# Antibody recognition of an HPr family protein

The target was an HPr family phosphocarrier protein from Gilvimarinus. Its binding site combined strands, neighbouring loops and a helix residue, and the binder was an antibody Fv. Every structure and outcome described here was computed, and none was measured.

Target sequence: MPQRTVTIVNRKGLHARSAAKLVALGKELPCKVEIHHCDKRADCTSMMALMMLAAGLGTEICVHAEGERAEDALNAVCQLIEAGFDELNEE

Starting Fv: VH: EVQLVQSGAEVKKPGSSVKVSCKASGGTYRNYVVSWVRQAPGQGLEWMGGIIAIYGVANYAQKFQGRVTITADESTSTAYMELSSLRSEDTAVYYCARGGLLTESSEPSWGQGTLVTVSS VL: NFMLTQPHSVSESPGKTVTISCTRSSGSIGSNSVYWYQQRPGSAPTTVIYRNNERASGVPDRFSGSIDSSSNSASLTISGLKTEDEADYYCQSHAGTVLNPVFGGGTKLTVL

A model of the two together, with the target as the first chain:
Amino acid sequence: MPQRTVTIVNRKGLHARSAAKLVALGKELPCKVEIHHCDKRADCTSMMALMMLAAGLGTEICVHAEGERAEDALNAVCQLIEAGFDELNEE
Amino acid sequence: EVQLVQSGAEVKKPGSSVKVSCKASGGTYRNYVVSWVRQAPGQGLEWMGGIIAIYGVANYAQKFQGRVTITADESTSTAYMELSSLRSEDTAVYYCARGGLLTESSEPSWGQGTLVTVSS
Amino acid sequence: NFMLTQPHSVSESPGKTVTISCTRSSGSIGSNSVYWYQQRPGSAPTTVIYRNNERASGVPDRFSGSIDSSSNSASLTISGLKTEDEADYYCQSHAGTVLNPVFGGGTKLTVL
Repeated sequence: MPQRTVTIVNRKGLHARSAAKLVALGKELPCKVEIHHCDKRADCTSMMALMMLAAGLGTEICVHAEGERAEDALNAVCQLIEAGFDELNEE
Repeated sequence: EVQLVQSGAEVKKPGSSVKVSCKASGGTYRNYVVSWVRQAPGQGLEWMGGIIAIYGVANYAQKFQGRVTITADESTSTAYMELSSLRSEDTAVYYCARGGLLTESSEPSWGQGTLVTVSS
Repeated sequence: NFMLTQPHSVSESPGKTVTISCTRSSGSIGSNSVYWYQQRPGSAPTTVIYRNNERASGVPDRFSGSIDSSSNSASLTISGLKTEDEADYYCQSHAGTVLNPVFGGGTKLTVL
């Protein structure tokens, strides 16, 4: 089961707007992707679960993918996170 | 390859302050975390604090909270650590280190160290 | 926060293999990236391993890093030991964020 540790790099972290971007991406994926932080786990299609992670700037999170094309799904999610949810340098 | 070049050794009296600089040569702090770590004679590495340079967001070890200030100047690619109210147990080598934030393949780089001696 | 516990010292003969452990006291070792630093006497630390198992530039492939969830530990393994490997080795991880690094106490490696 592929997994990767990535760091939250946008100032506001995993907040309502960035979580919504993850949910939108997750609905297009061919398999289940989970985000893990501080023993919490969130399906990347669950807005509530993602917000409960409380992952702020500089937080290390682990992305897990399982199922059809899991490696591709992992790469897509990690790329969005590493791009700061397209919020880099926002004040 | 980036090189972190620190300011020179300092001898200080108790109660004074010291400000150590750390310049990135051949690189930048823009997408990196800069940490300050000290090492007292014969001891291990002790983290003091760090900063996410692009946002100016700093955090400090509880032991140093209130005595340490860490800043970064993006225009000069230089980070600073200022430690106030010095005492003899602050005698140590002070290191800066640059760790990756946005860059996937960025290994941490270390400065050469700055000896600060606090004596009465 | 958690602690990272390393053996105080290890020793081994040239040509042999040594493993230095780094055990995390609470939370999963896999939750945060692990780094390994080498420090020779009188010198600044240098990075050997970053992100659990990635070798830093110029580090020989006889150095390797690994994570073991069952023992909740990270390991630095050095094969084909050379006398120049004699140094202090520190593991480092993060407590939640990259702005909260945690260092192990260090391990003195002696090559006899």

Numbering is sequential along each chain. H: and L: mark the antibody's heavy and light chains, and target residues have no prefix.

In the starting model, H:Ile52 and H:Tyr55 lay against Leu57, while H:Leu101 and H:Leu102 covered Val9. L:Asn32, L:Ser33 and L:His94 hydrogen-bonded to Glu60, and L:Val98 paired its backbone with that of Gly58. Each step was compared with the baseline, the best design up to that point.

## 1. H:A58T + L:H94S

H:A58T + L:H94S weakened the modelled interaction and was not kept. L:His94 had touched and hydrogen-bonded to Glu60, whereas H:Ala58 had no lasting target contact. Serine may have been too short to replace the ring, but the variant could not be placed reliably, and neither mutation was tested alone.

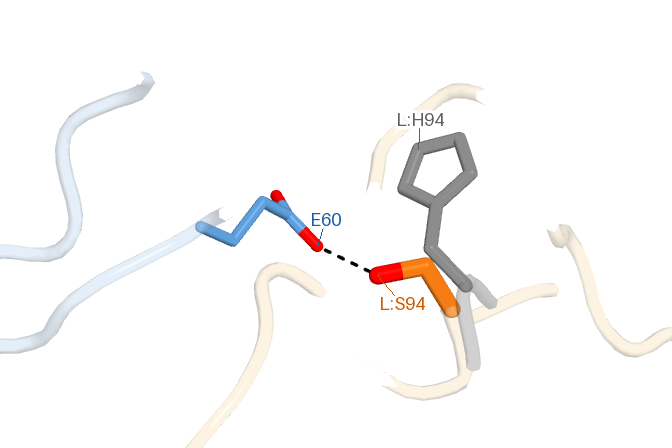
L:H94S near Glu60, with the old side chain gray, the new one orange and the target blue. Only one of the repeated predictions is pictured each time, with dashes for its possible hydrogen bonds; the text counts only contacts that most of the models share.

## 2. H:L102W + L:S31Y

H:L102W + L:S31Y made the modelled interaction much stronger and became the baseline. The tryptophan kept leucine's contact with Val9, reached Glu82 and Leu88, and hydrogen-bonded to the Glu82 backbone. L:Ser31 had only grazed Thr5 and Glu60, whereas tyrosine rested on Cys38. Both larger side chains plausibly buried more surface, although this step could not apportion the gain.

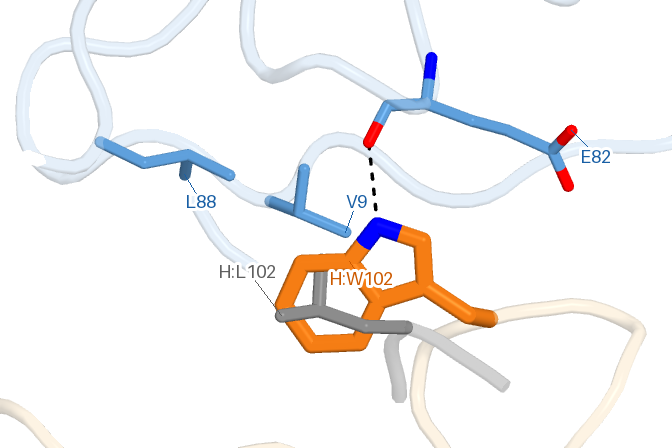
H:L102W beside Val9, Glu82 and Leu88.

## 3. H:V57W

H:V57W underperformed in silico and was dropped. Valine had brushed Arg11 and Leu57, and tryptophan settled against Leu57. Elsewhere, H:Leu101 lost Val9, L:His94 gained packing against Glu60, and L:Thr97 exchanged packing for a hydrogen bond at Gly58. Accommodating the bulky ring may have shifted the wider interface.

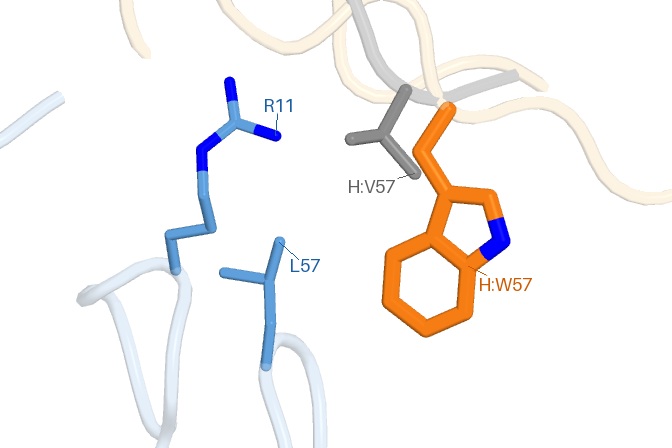
H:V57W beside Arg11 and Leu57.

## 4. H:T103E + L:Y31F

H:T103E + L:Y31F was predicted to be strongly deleterious, so the baseline stood. H:Thr103 had hydrogen-bonded to Glu82, and glutamate instead brought two negative charges together. L:Phe31 still lay against Cys38. Repulsion was a likely cause, although losing the tyrosine hydroxyl could also have mattered.

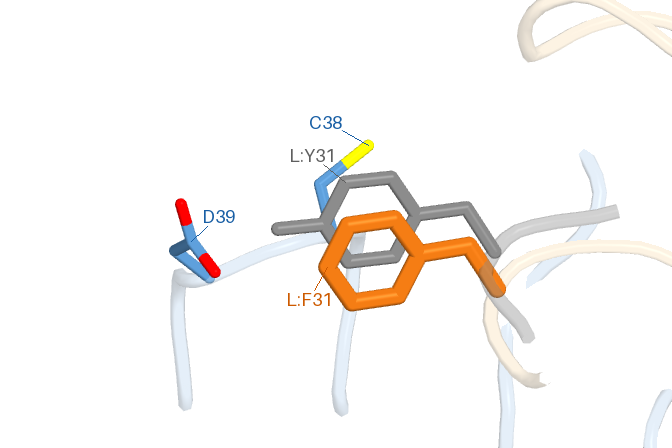
L:Y31F next to Cys38 and Asp39.

## 5. L:V98S

With L:V98S, the modelled interaction became much weaker, and valine was retained. It had both nestled against Gly58 and bonded to it backbone to backbone. The serine variant gave no dependable binding geometry. Since serine offers the same backbone groups, valine's nonpolar side chain probably helped hold this pairing in place.

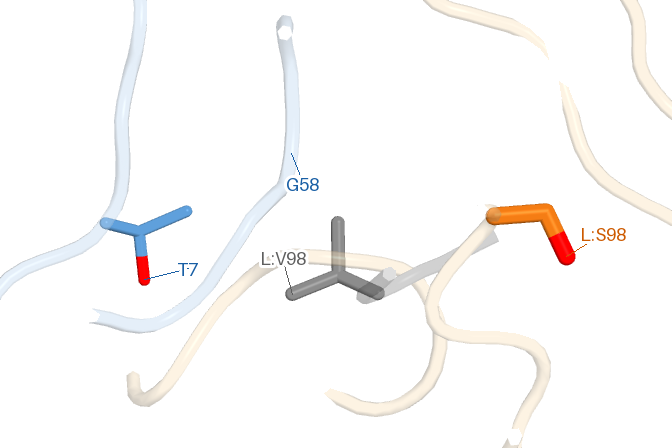
L:V98S laid onto the earlier design's pose, near Thr7 and Gly58.

## 6. L:Y31K

L:Y31K underperformed by a wide margin in silico and was discarded. Tyrosine had covered Cys38, while the lysine variant's placement was too uncertain to assign contacts. A flexible, charged chain was apparently a poor substitute for the ring, even with acidic Asp39 nearby.

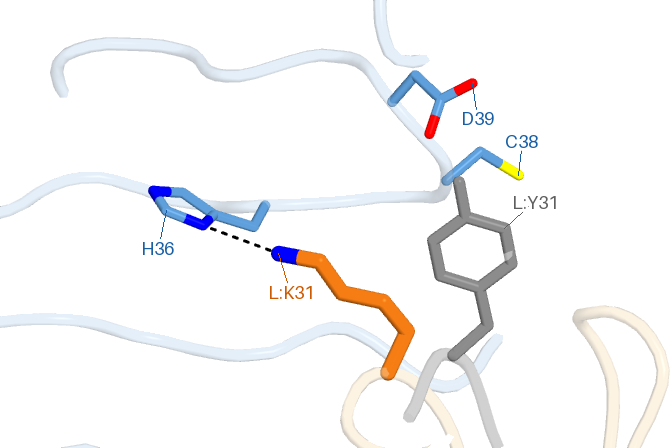
L:Y31K among His36, Cys38 and Asp39.

## 7. H:G99K + L:H94Y

H:G99K + L:H94Y was predicted to be beneficial, and both mutations entered the baseline. L:Tyr94 leaned against Glu60 in place of histidine's hydrogen bond, and L:Thr97 switched from packing against Gly58 to bonding with its backbone. Neither H:Gly99 nor H:Lys99 touched the target consistently. The gain could have reflected ring packing, an indirect effect of lysine, or both.

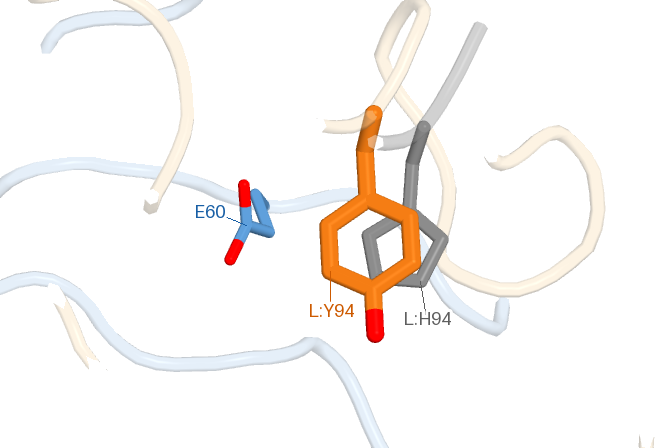
L:H94Y beside Glu60.

## 8. L:N32D + L:Y94W

The modelled interaction weakened sharply with L:N32D + L:Y94W, which was rejected. Aspartate replaced asparagine's hydrogen bond to Glu60 with a nearby like charge, and tryptophan scarcely reached the glutamate that tyrosine had covered. L:Gly96 also lost its backbone bond to Glu60. Repulsion and poor fit may both have contributed.

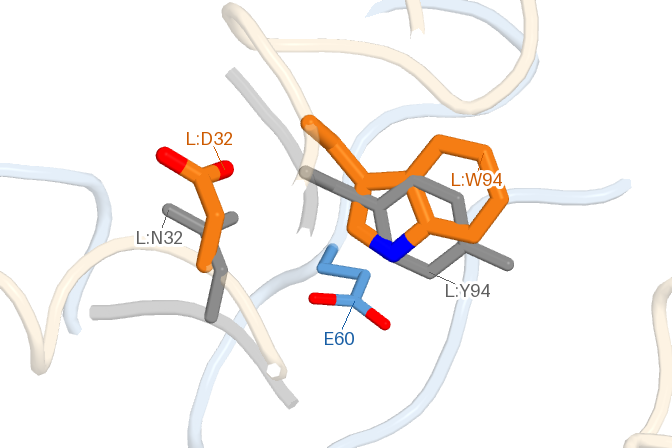
L:N32D + L:Y94W around Glu60.

## 9. H:W102L

H:W102L outperformed the baseline in silico and replaced it. The restored leucine lay against Glu82, without tryptophan's Val9 contact or its hydrogen bond to the Glu82 backbone. These contacts did not explain the improvement. The result suggested that L:S31Y had driven the gain in step 2, although the background had since changed.

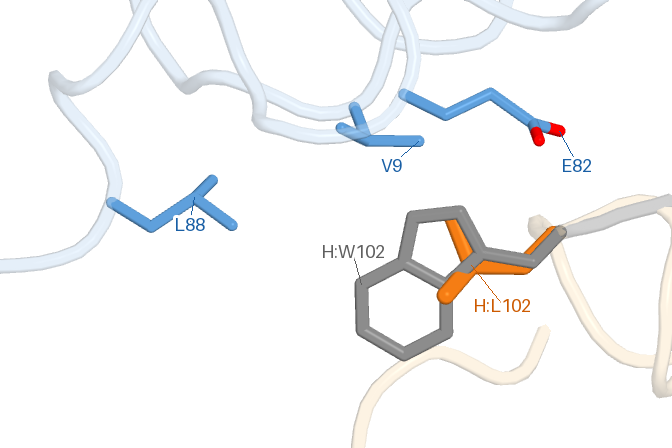
H:W102L near Val9, Glu82 and Leu88.

## 10. L:Y31I

L:Y31I was predicted to be highly deleterious, and tyrosine stayed. In this baseline its ring spanned Cys38 and Asp39, whereas isoleucine reached only Cys38. Hydrophobicity alone seemed insufficient, perhaps because a branched side chain could not cover the loop as a flat ring did.

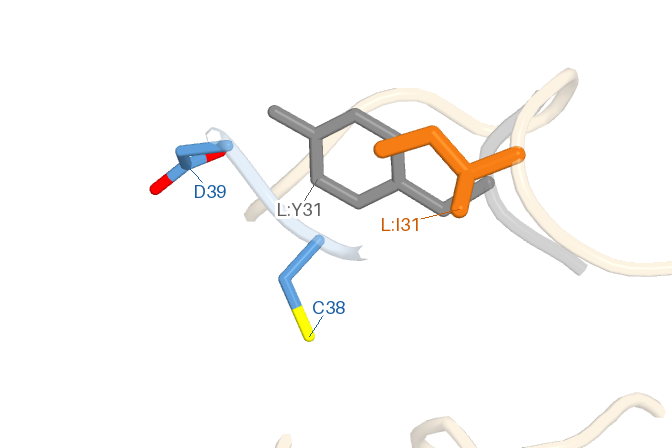
L:Y31I next to Cys38 and Asp39.

## 11. H:L101H + L:Y31R

H:L101H + L:Y31R greatly weakened the modelled interaction and was set aside. Leucine had rested on Val9, and tyrosine on Cys38 and Asp39. No trustworthy arrangement emerged for the variant. More polar side chains may have suited these patches poorly, but their separate effects remained unknown.

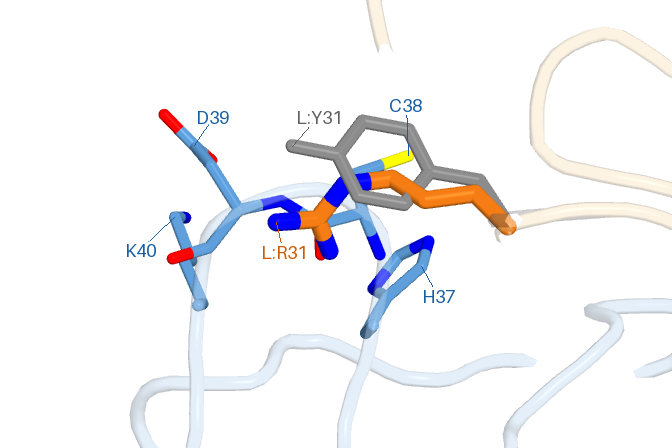
L:Y31R laid onto the earlier design's pose, near His37, Cys38, Asp39 and Lys40.

## 12. H:T103Y + L:Y31S

In silico, H:T103Y + L:Y31S underperformed, leaving the baseline unchanged. H:Tyr103 kept the backbone hydrogen bond to Glu82 and reached Arg4, but lost threonine's side-chain bond. L:Ser31 only skimmed Cys38 and Glu60. The setback was smaller than with other replacements of L:Tyr31, so the Arg4 contact may have compensated, or serine may have been less disruptive.

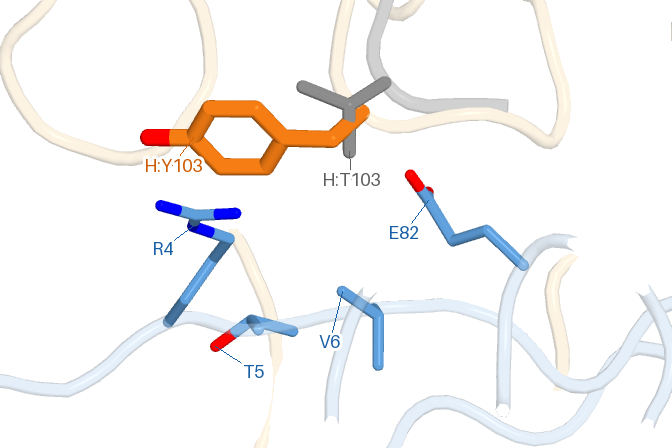
H:T103Y among Arg4, Thr5, Val6 and Glu82.

## 13. L:V98N

L:V98N made the modelled interaction far weaker and was not adopted. Asparagine preserved the backbone pairing with Gly58 but traded valine's packing for another hydrogen bond to that residue. L:Arg51 also lost its bond to the Thr5 backbone. Together with step 5, this suggested that polar groups could not replace the nonpolar contact here.

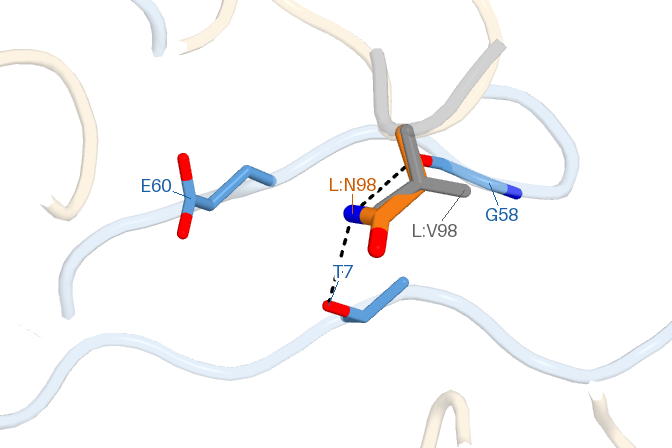
L:V98N near Thr7, Gly58 and Glu60.

## 14. H:L102H

H:L102H was predicted to be neutral, so leucine remained. Histidine kept the Glu82 contact and, like tryptophan, added Val9 packing and a hydrogen bond to the Glu82 backbone. Neither ring surpassed leucine in a direct comparison, possibly because the cost of burying a polar group offset the extra contacts.

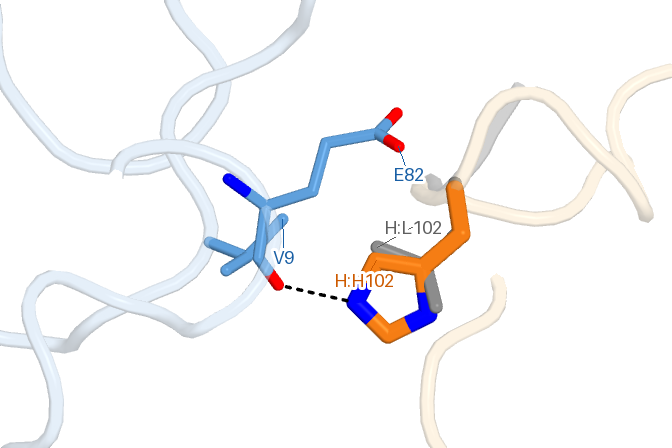
H:L102H beside Val9 and Glu82.

## 15. L:S33R + L:T97Y

L:S33R + L:T97Y underperformed heavily in silico and was dropped. Arginine lay against Thr5 and Glu60 and bonded to the Thr5 backbone, but gave up serine's side-chain bond to Glu60. L:Tyr97 rested on Gly58 instead of hydrogen-bonding to it. L:Arg51 also lost Thr5 and H:Val57 lost Leu57, suggesting that the added bulk displaced existing interactions.

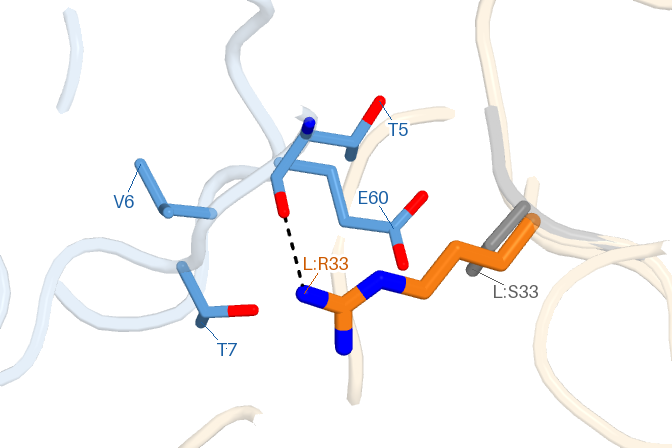
L:S33R among Thr5, Val6, Thr7 and Glu60.

## 16. L:Y94R + L:G96Y

L:Y94R + L:G96Y was predicted to be severely deleterious and was not kept. Arginine replaced ring packing with a salt bridge to Glu60. L:Tyr96 reached His37 and Cys38 but lacked glycine's backbone bond to Glu60, and L:Thr97 exchanged its Gly58 hydrogen bond for packing. The new contacts apparently could not repay the disturbance to this loop.

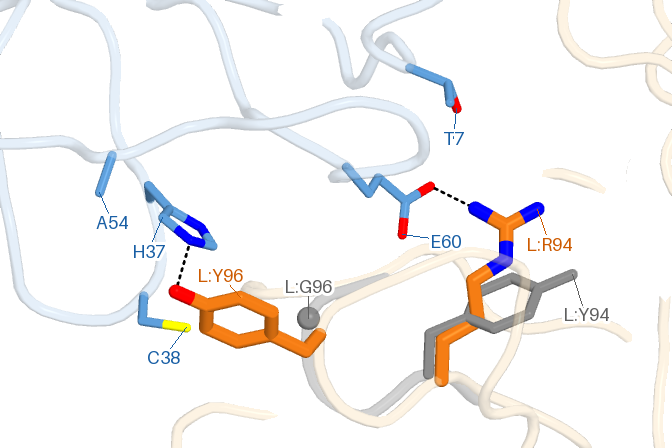
L:Y94R + L:G96Y with Thr7, His37, Cys38, Ala54 and Glu60.

## The resulting design and the target's preferences

The best design came from step 9. It carried H:G99K + L:S31Y + L:H94Y, far outperformed the start in silico, and had a confidently predicted interface.

Final Fv: VH: EVQLVQSGAEVKKPGSSVKVSCKASGGTYRNYVVSWVRQAPGQGLEWMGGIIAIYGVANYAQKFQGRVTITADESTSTAYMELSSLRSEDTAVYYCARKGLLTESSEPSWGQGTLVTVSS VL: NFMLTQPHSVSESPGKTVTISCTRSSGSIGYNSVYWYQQRPGSAPTTVIYRNNERASGVPDRFSGSIDSSSNSASLTISGLKTEDEADYYCQSYAGTVLNPVFGGGTKLTVL

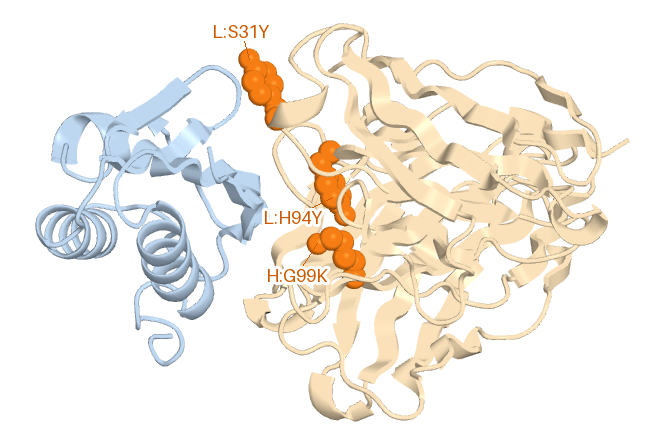
The final complex, with the target pale blue, the binder pale orange and side chains that differ from the start as orange spheres.

On the light chain, the predictions favored tyrosine at L:31 over Cys38 and Asp39, and nonpolar valine at L:98 against Gly58. Single substitutions gave the clearest support for these two positions. Around Glu60, the preferred arrangement combined small neutral hydrogen-bond donors, L:Asn32 and L:Ser33, with the ring of L:Tyr94, while L:Gly96, L:Thr97 and L:Arg51 bonded to the target backbone.

On the heavy chain, the favored design placed H:Ile52, H:Tyr55 and H:Val57 against Leu57, H:Leu101 on Val9, and the hydroxyl of H:Thr103 at Glu82. Leucine and histidine served about equally at H:102.

The predictions disfavored lysine or isoleucine at L:31, polar residues at L:98 and tryptophan at H:57. Paired mutations also argued, less directly, against acids facing Glu60 or Glu82 and bulk at L:33, L:96 or L:97. Preserving the existing packing and backbone bonds generally appeared more valuable than adding contacts at their expense.